Interviewer: Which surface of the target does this nanobody cover?

Designer: The target is a bacterial DUF4160 domain-containing protein, and the binder covers a largely hydrophobic helical face together with the neighbouring loops. Every structure and binding outcome here comes from computation, not from experiment.

Interviewer: Here is the target sequence: MKRTGAFFDHAATRTMPKLSEFYGIQIFIYGREHGIPHFHAKYQGSEIVIAIGTLAVLEGSIAGRAFGLVMEWAALHNAELSAAWAALQSGNVPARIEPLK

And here is the starting nanobody: QVQLVESGGALVQPGGSLRLSCAASGFTPNTIMARWYRQAPGKEREWVAAILLRSGVKTYEDSVKGRFTISRDDARNTVYLQMNSLKPEDTAVYYCAAMSFGLDDDGGHVRVYDHWGQGTQVTVSS

Here is the predicted structure of the unmutated complex.
Amino acid sequence: MKRTGAFFDHAATRTMPKLSEFYGIQIFIYGREHGIPHFHAKYQGSEIVIAIGTLAVLEGSIAGRAFGLVMEWAALHNAELSAAWAALQSGNVPARIEPLK
Amino acid sequence: QVQLVESGGALVQPGGSLRLSCAASGFTPNTIMARWYRQAPGKEREWVAAILLRSGVKTYEDSVKGRFTISRDDARNTVYLQMNSLKPEDTAVYYCAAMSFGLDDDGGHVRVYDHWGQGTQVTVSS
């Protein structure tokens, strides 16, 4: 049973700033979710949710090549991801993050 | 397939230093990351540090930043945790873990696997 969208459908209004985009991958962060700091990566209709800090996969999946690129990018920009999460939790606009080169 | 063996745990005085080793039987191209975790008696296992195996980029749990350093020796398939300024609160069994992925049949989508070592005891006491 595929219910990945159901958790996110409970929010009537979301702030979903796009933090970066590279190689067809879009990186988002959501401002109203509780729990550990995390980000979303979307690629070719698929979505994966990854913890900031630990880089644990929390939910979802994407193509293997895209996954590798997301993990490298997220490790390189981990401090910026943490700052973006904090900004969004404080009601501020998070900074964009440099794409993977 | 990946087998991990930790070593280097010991009894050490507060303020001391210790280096843990995690020897792998062989990281594969699908092995993305190595991590250190620790578990104190009666507590849940907690993440300590991680290193991306291709790039060498590192991340740390806040309480160990500036004191612990994760590193890798590519030639020996070994990951290290250098622990400095040790405190009694660092007493725990330390586990090495590796994250790898496989691909499903139809879309090449990621399935993540974790491999764990058996742990090495670090005791900080005076």

With each chain numbered sequentially, what does the substitution V110L in CDR3 do?

Designer: Predicted binding is weaker than for the reference, meaning the best design so far, which for now is the start. Binder V110 makes backbone hydrogen bonds to target S61 and I62 and rests against F67. The leucine candidate has no reliable pose, so crowding by the longer side chain is only a possibility.

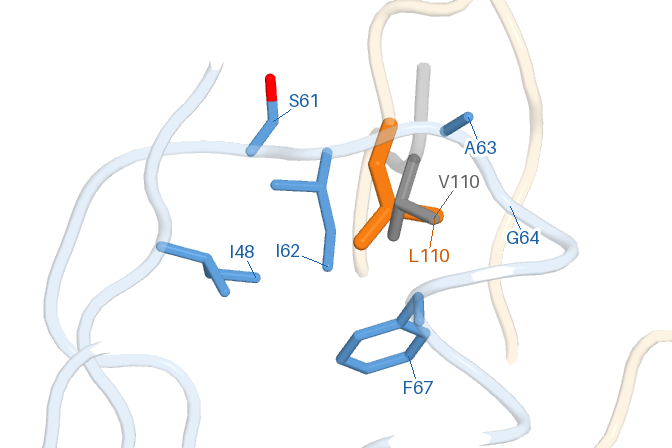
V110L near target S61, I62 and F67, with the old side chain in gray, the new one in orange and target residues in blue. Each close-up shows one of several predicted models, with close polar atoms joined by dashes; a bond that most other predictions lack is treated as absent in the text.

Interviewer: What about T59L together with V112F?

Designer: That candidate ranks lower. In CDR2, T59 hydrogen-bonds to the backbone of target G53 and touches N78, while V112 in CDR3 meets target V57. Leucine lacks a hydroxyl and phenylalanine adds bulk, but the new pose is uncertain and their effects cannot be separated.

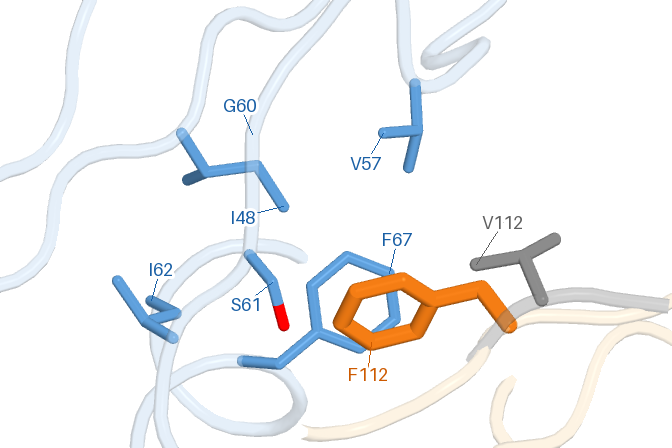
V112F beside target V57, I62 and F67.

Interviewer: And M33I in CDR1?

Designer: It is predicted to be harmless. Either hydrophobic side chain lies against target L55. Binder R35 gains a hydrogen bond to the L55 backbone, but with no net benefit, the reference keeps methionine.

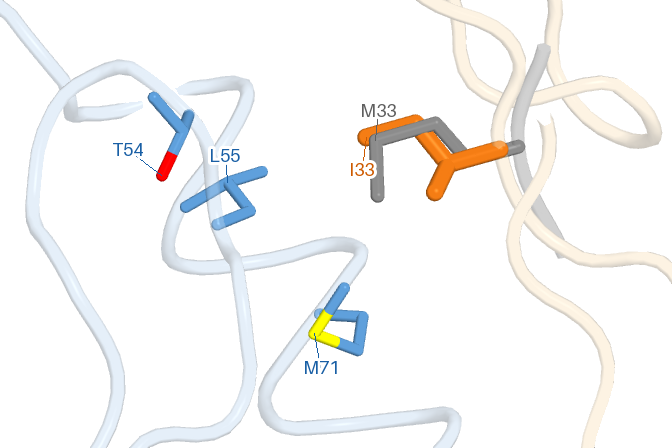
M33I with target T54, L55 and M71.

Interviewer: How does L52Y in CDR2 fare?

Designer: Predicted affinity is far lower. Binder L52 sits on the target helix at M71 and A75. Tyrosine yields no dependable pose; a large ring with a polar tip may simply not fit there.

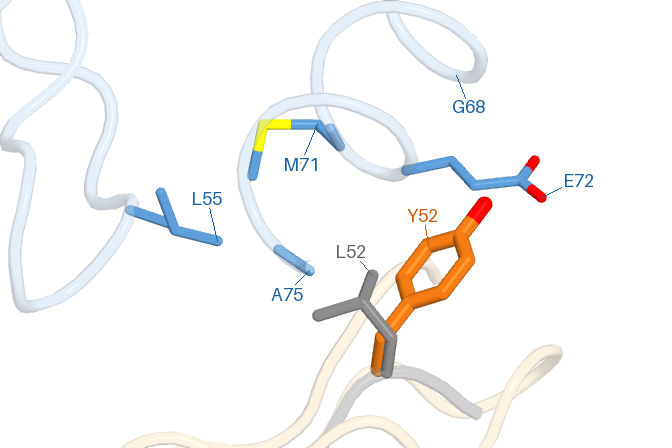
L52Y near target M71, E72 and A75.

Interviewer: What happens with G108D in CDR3?

Designer: It is expected to reduce affinity. Binder G108 and target G64 share a hydrogen bond between their backbones, and the aspartate candidate cannot be placed with confidence. Glycine allows backbone shapes that other residues resist, which this loop may need.

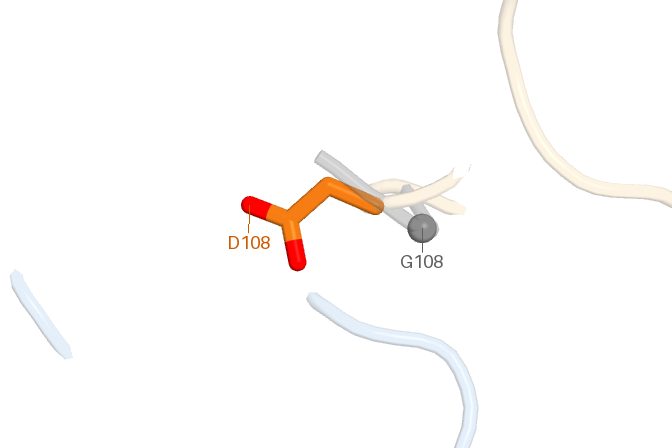
G108D, with no target residue close enough to be drawn.

Interviewer: And S100D combined with F101Y?

Designer: Predicted binding is stronger, and this candidate becomes the reference. In CDR3, position 100 has no steady target contact as serine or aspartate, and the ring at 101 lies on target F67 before and after. The pair adds a charge and a hydroxyl while preserving aromatic packing, but the contacts do not explain the gain, and neither substitution can take the credit alone.

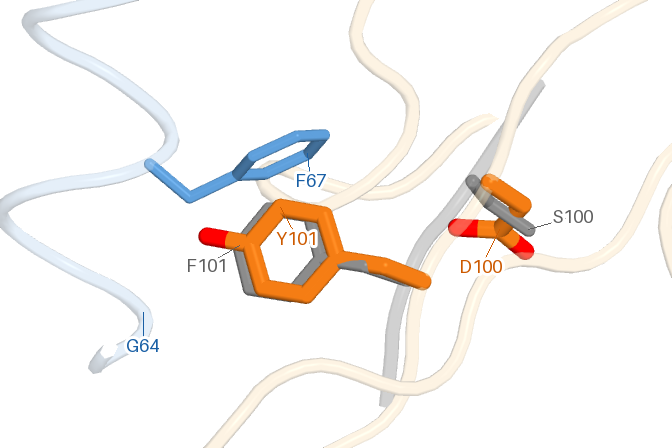
S100D and F101Y with target G64 and F67.

Interviewer: What does G102E, next along the loop, do?

Designer: It ranks far higher and is carried forward. Neither glycine nor glutamate holds a lasting contact with the target, though binder I32 now reaches target F67. The effect may be indirect, through loop shape or longer-range charge attraction.

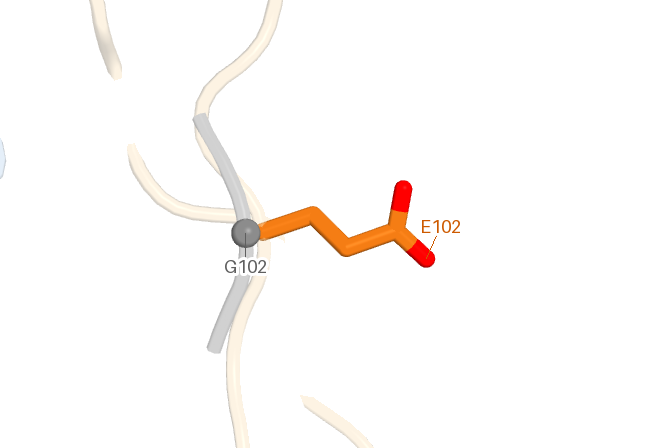
G102E, with no target residue near enough to appear.

Interviewer: How about H109V in CDR3?

Designer: Predicted affinity is lower. Binder H109 lies against target I62 and A63. Valine instead takes over the backbone bonds that V110 made to target S61 and I62, and touches F67, while binder G107 replaces G108 as the partner of target G64. The loop appears to slip by one residue.

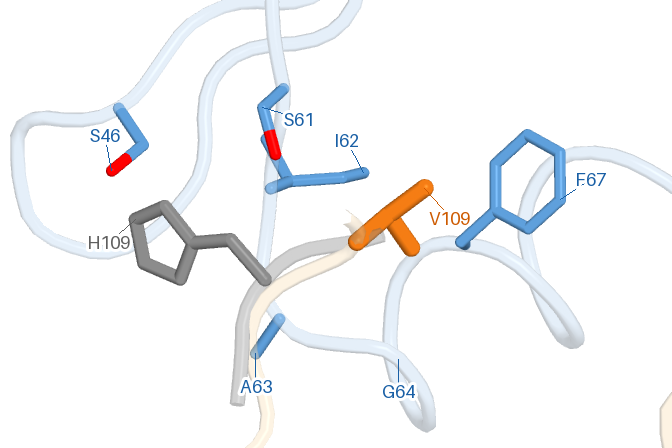
H109V among target S61, I62, A63 and F67.

Interviewer: What about L52I?

Designer: The substitution is predicted to be harmful. In the reference, L52 spans target M71, E72 and A75. Isoleucine keeps only A75, and binder S55 loses its hydrogen bond to target E72. Since the two side chains are equal in size and both hydrophobic, the position of the branch probably matters.

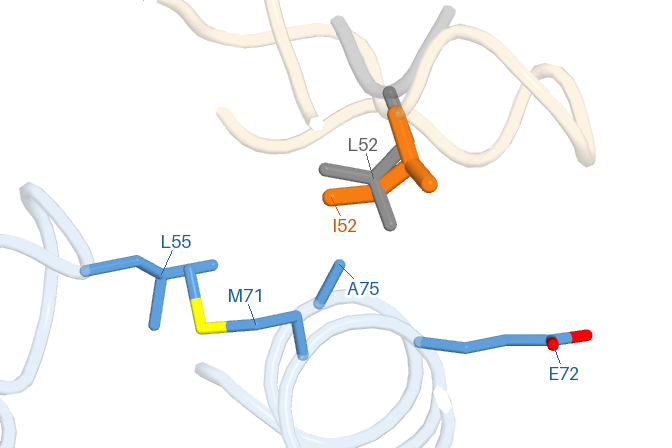
L52I beside target M71, E72 and A75.

Interviewer: And H109L?

Designer: It ranks about level, so histidine stays. Leucine trades the histidine contacts for backbone bonds to target S61 and I62 and packing against F67. Binder G107 again takes over target G64, V110 loses its bond to target S61, and binder T59 switches from touching target N78 to hydrogen-bonding with it. Valine produces a similar slip, so slipping alone seems not to explain its loss.

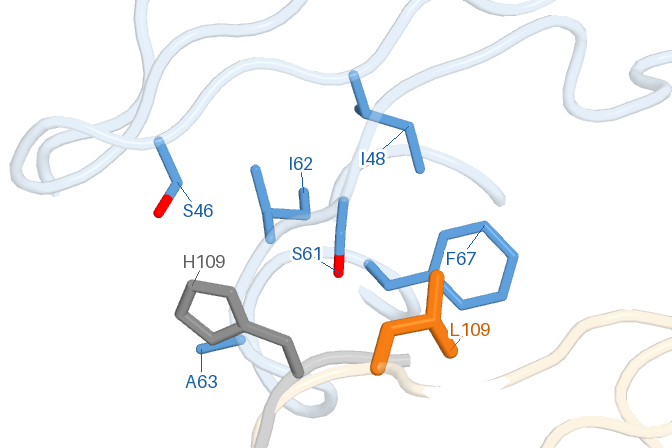
H109L among target S61, I62, A63 and F67.

Interviewer: What comes of G108N with V110T?

Designer: Predicted binding is much weaker. The backbone bonds from these positions to target G64, S61 and I62 disappear. N108 only grazes target A63, and T110 merely brushes that stretch and F67. Binder H109 also loses target A63 and M33 loses target M71, although Y101 gains target G64. Losing the flexible glycine, making 110 polar, or both could loosen the loop.

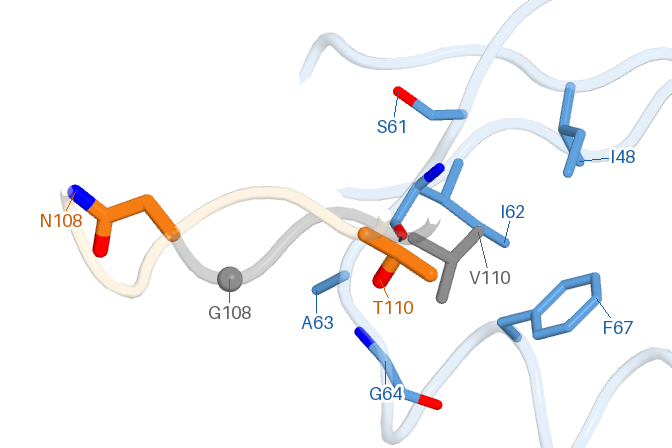
G108N and V110T along target S61 to G64 and F67.

Interviewer: And L52Q with V57I, both in CDR2?

Designer: That candidate ranks far lower. Glutamine retains only target A75, the bond from binder S55 to target E72 goes, and binder T59 loses A75. At binder position 57, isoleucine covers target A75 and L76 just as valine does. This casts suspicion on the polar glutamine, though neither substitution is isolated.

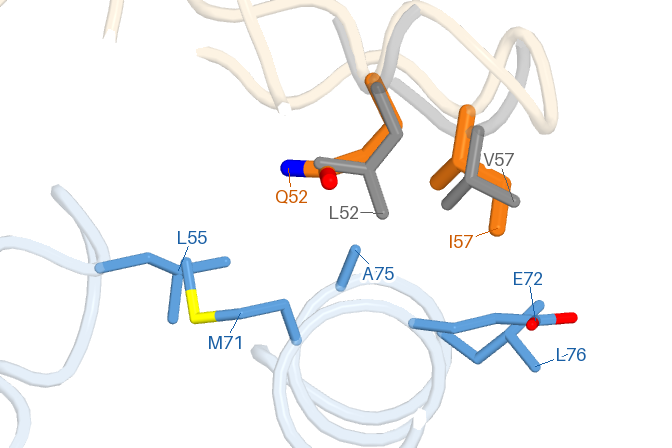
L52Q and V57I with target M71, E72, A75 and L76.

Interviewer: How does T59Y fare?

Designer: It is expected to enhance affinity, and it joins the reference. Just before the substitution, T59 touches target A75 and N78. Tyrosine keeps both, adds packing against G53 and L55, and hydrogen-bonds to the G53 backbone. Its ring seems long enough to bridge helix and loop, apparently outweighing a lost contact between binder M33 and target M71.

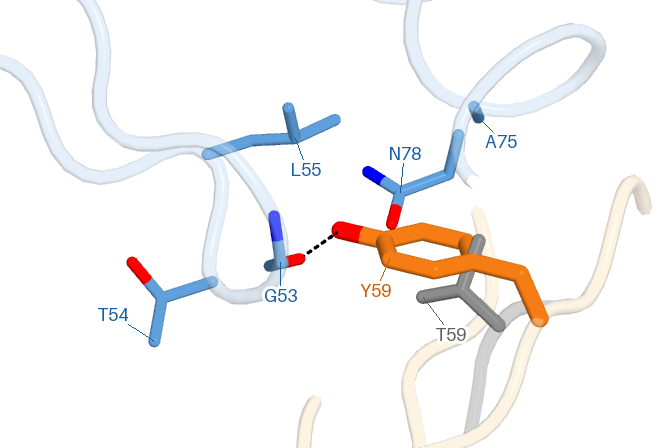
T59Y with target G53, L55, A75 and N78.

Interviewer: What about M99V in CDR3?

Designer: Predicted affinity is much lower. Binder M99 leans on target M71, and with valine no trustworthy pose emerges. A short, branched side chain plausibly cannot reach where flexible methionine does.

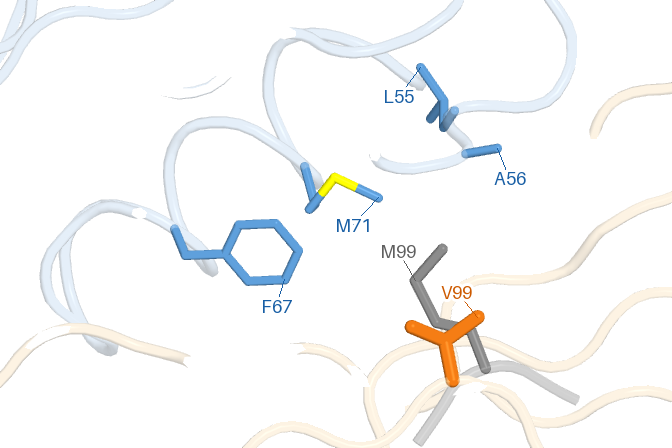
M99V near target L55, F67 and M71.

Interviewer: And Y59T with M99E?

Designer: The pair is predicted to be very harmful. It removes the bridging tyrosine and puts a charge where methionine meets target M71. Threonine has already ranked below tyrosine, and burying glutamate could add to that cost, but the pose is too uncertain to show it.

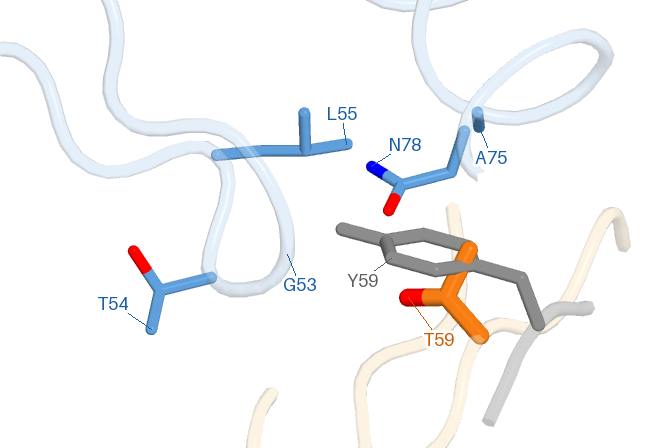
Y59T beside target G53, L55, A75 and N78.

Interviewer: What if M99E comes with S55Y in CDR2?

Designer: Predicted binding is far weaker, with no credible pose. The substitutions replace both the serine that bonds to target E72 and the methionine on target M71. M99E is common to this candidate and the previous one, but never appears alone, so its share is unknown.

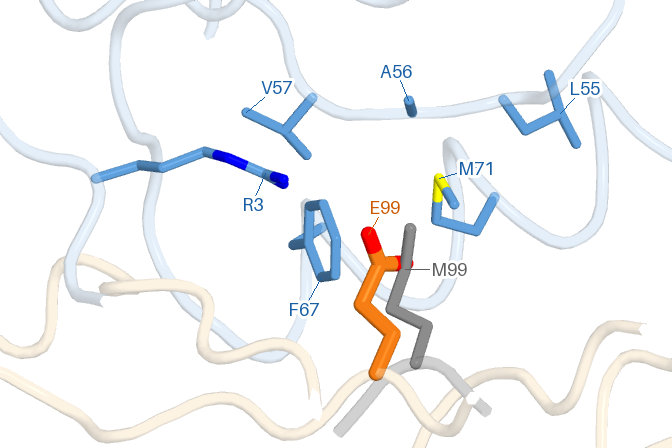
M99E near target L55, F67 and M71.

Interviewer: How about M33F with Y59T?

Designer: They are expected to reduce affinity sharply. Binder M33 and Y59 both touch target L55 in the reference, and their replacements cannot be reliably placed. Beyond the loss of tyrosine, a rigid ring may crowd a space that accepts methionine or isoleucine.

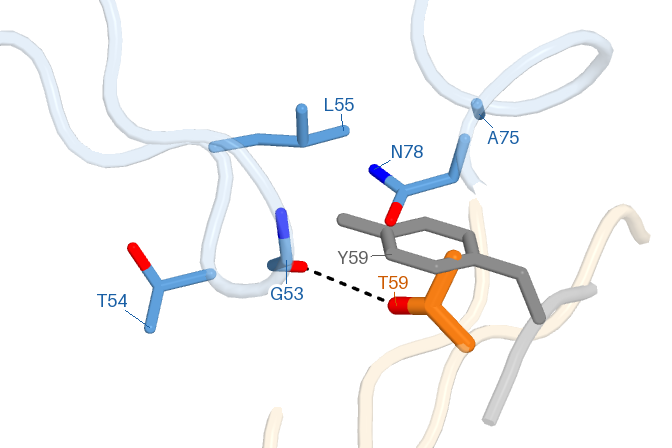
Y59T with target G53, T54, L55, A75 and N78.

Interviewer: And H109Q?

Designer: Predicted affinity is essentially unchanged, and the reference stands. Glutamine keeps the contact with target I62, and hydrogen-bonds to S46 and to the backbone of A63, a residue that histidine rests against. Such bonds may only repay those given up with water.

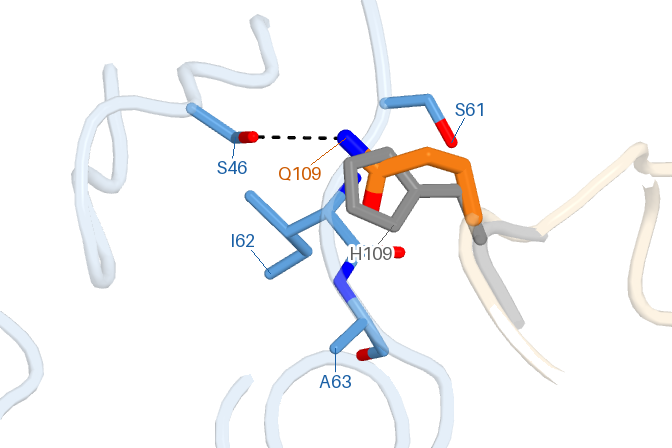
H109Q with target S46, I62 and A63.

Interviewer: Which design ranks highest overall?

Designer: The one carrying T59Y, S100D, F101Y and G102E. Its predicted binding is far stronger than that of the start, and its interface is modelled with confidence. Its sequence is: QVQLVESGGALVQPGGSLRLSCAASGFTPNTIMARWYRQAPGKEREWVAAILLRSGVKYYEDSVKGRFTISRDDARNTVYLQMNSLKPEDTAVYYCAAMDYELDDDGGHVRVYDHWGQGTQVTVSS

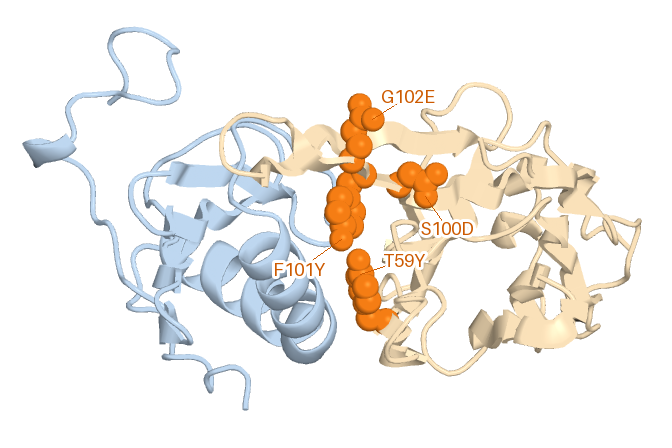
The whole final complex, with the target in pale blue, the binder in pale orange and side chains that differ from the start as orange spheres.

Interviewer: So what does this target want from a binder?

Designer: The predictions favor well-fitted hydrophobic cover for the helix: binder I32 and M99 on target M71, L52 and V57 around target A75, and an aromatic residue at 101 joining V110 and V112 on target F67. They prefer leucine at 52, methionine at 99, and tyrosine at 59 to link helix and loop. Around these, binder S55 bonds to target E72, while M33, R35 and W47 hold the target loop from G53 to L55.

In CDR3, they favor keeping G108 and V110, whose backbones bond to target G64, S61 and I62. They also favor glutamate at 102 and the D100 and Y101 pair, although neither acidic residue has a steady target contact. Position 33 tolerates isoleucine, and 109 accepts leucine or glutamine.

They argue against tyrosine or isoleucine at 52, valine at 99 or 109, aspartate at 108 and leucine at 110. Polar replacements at 52, 99 and 110 also look unfavorable, though that evidence comes only from paired substitutions.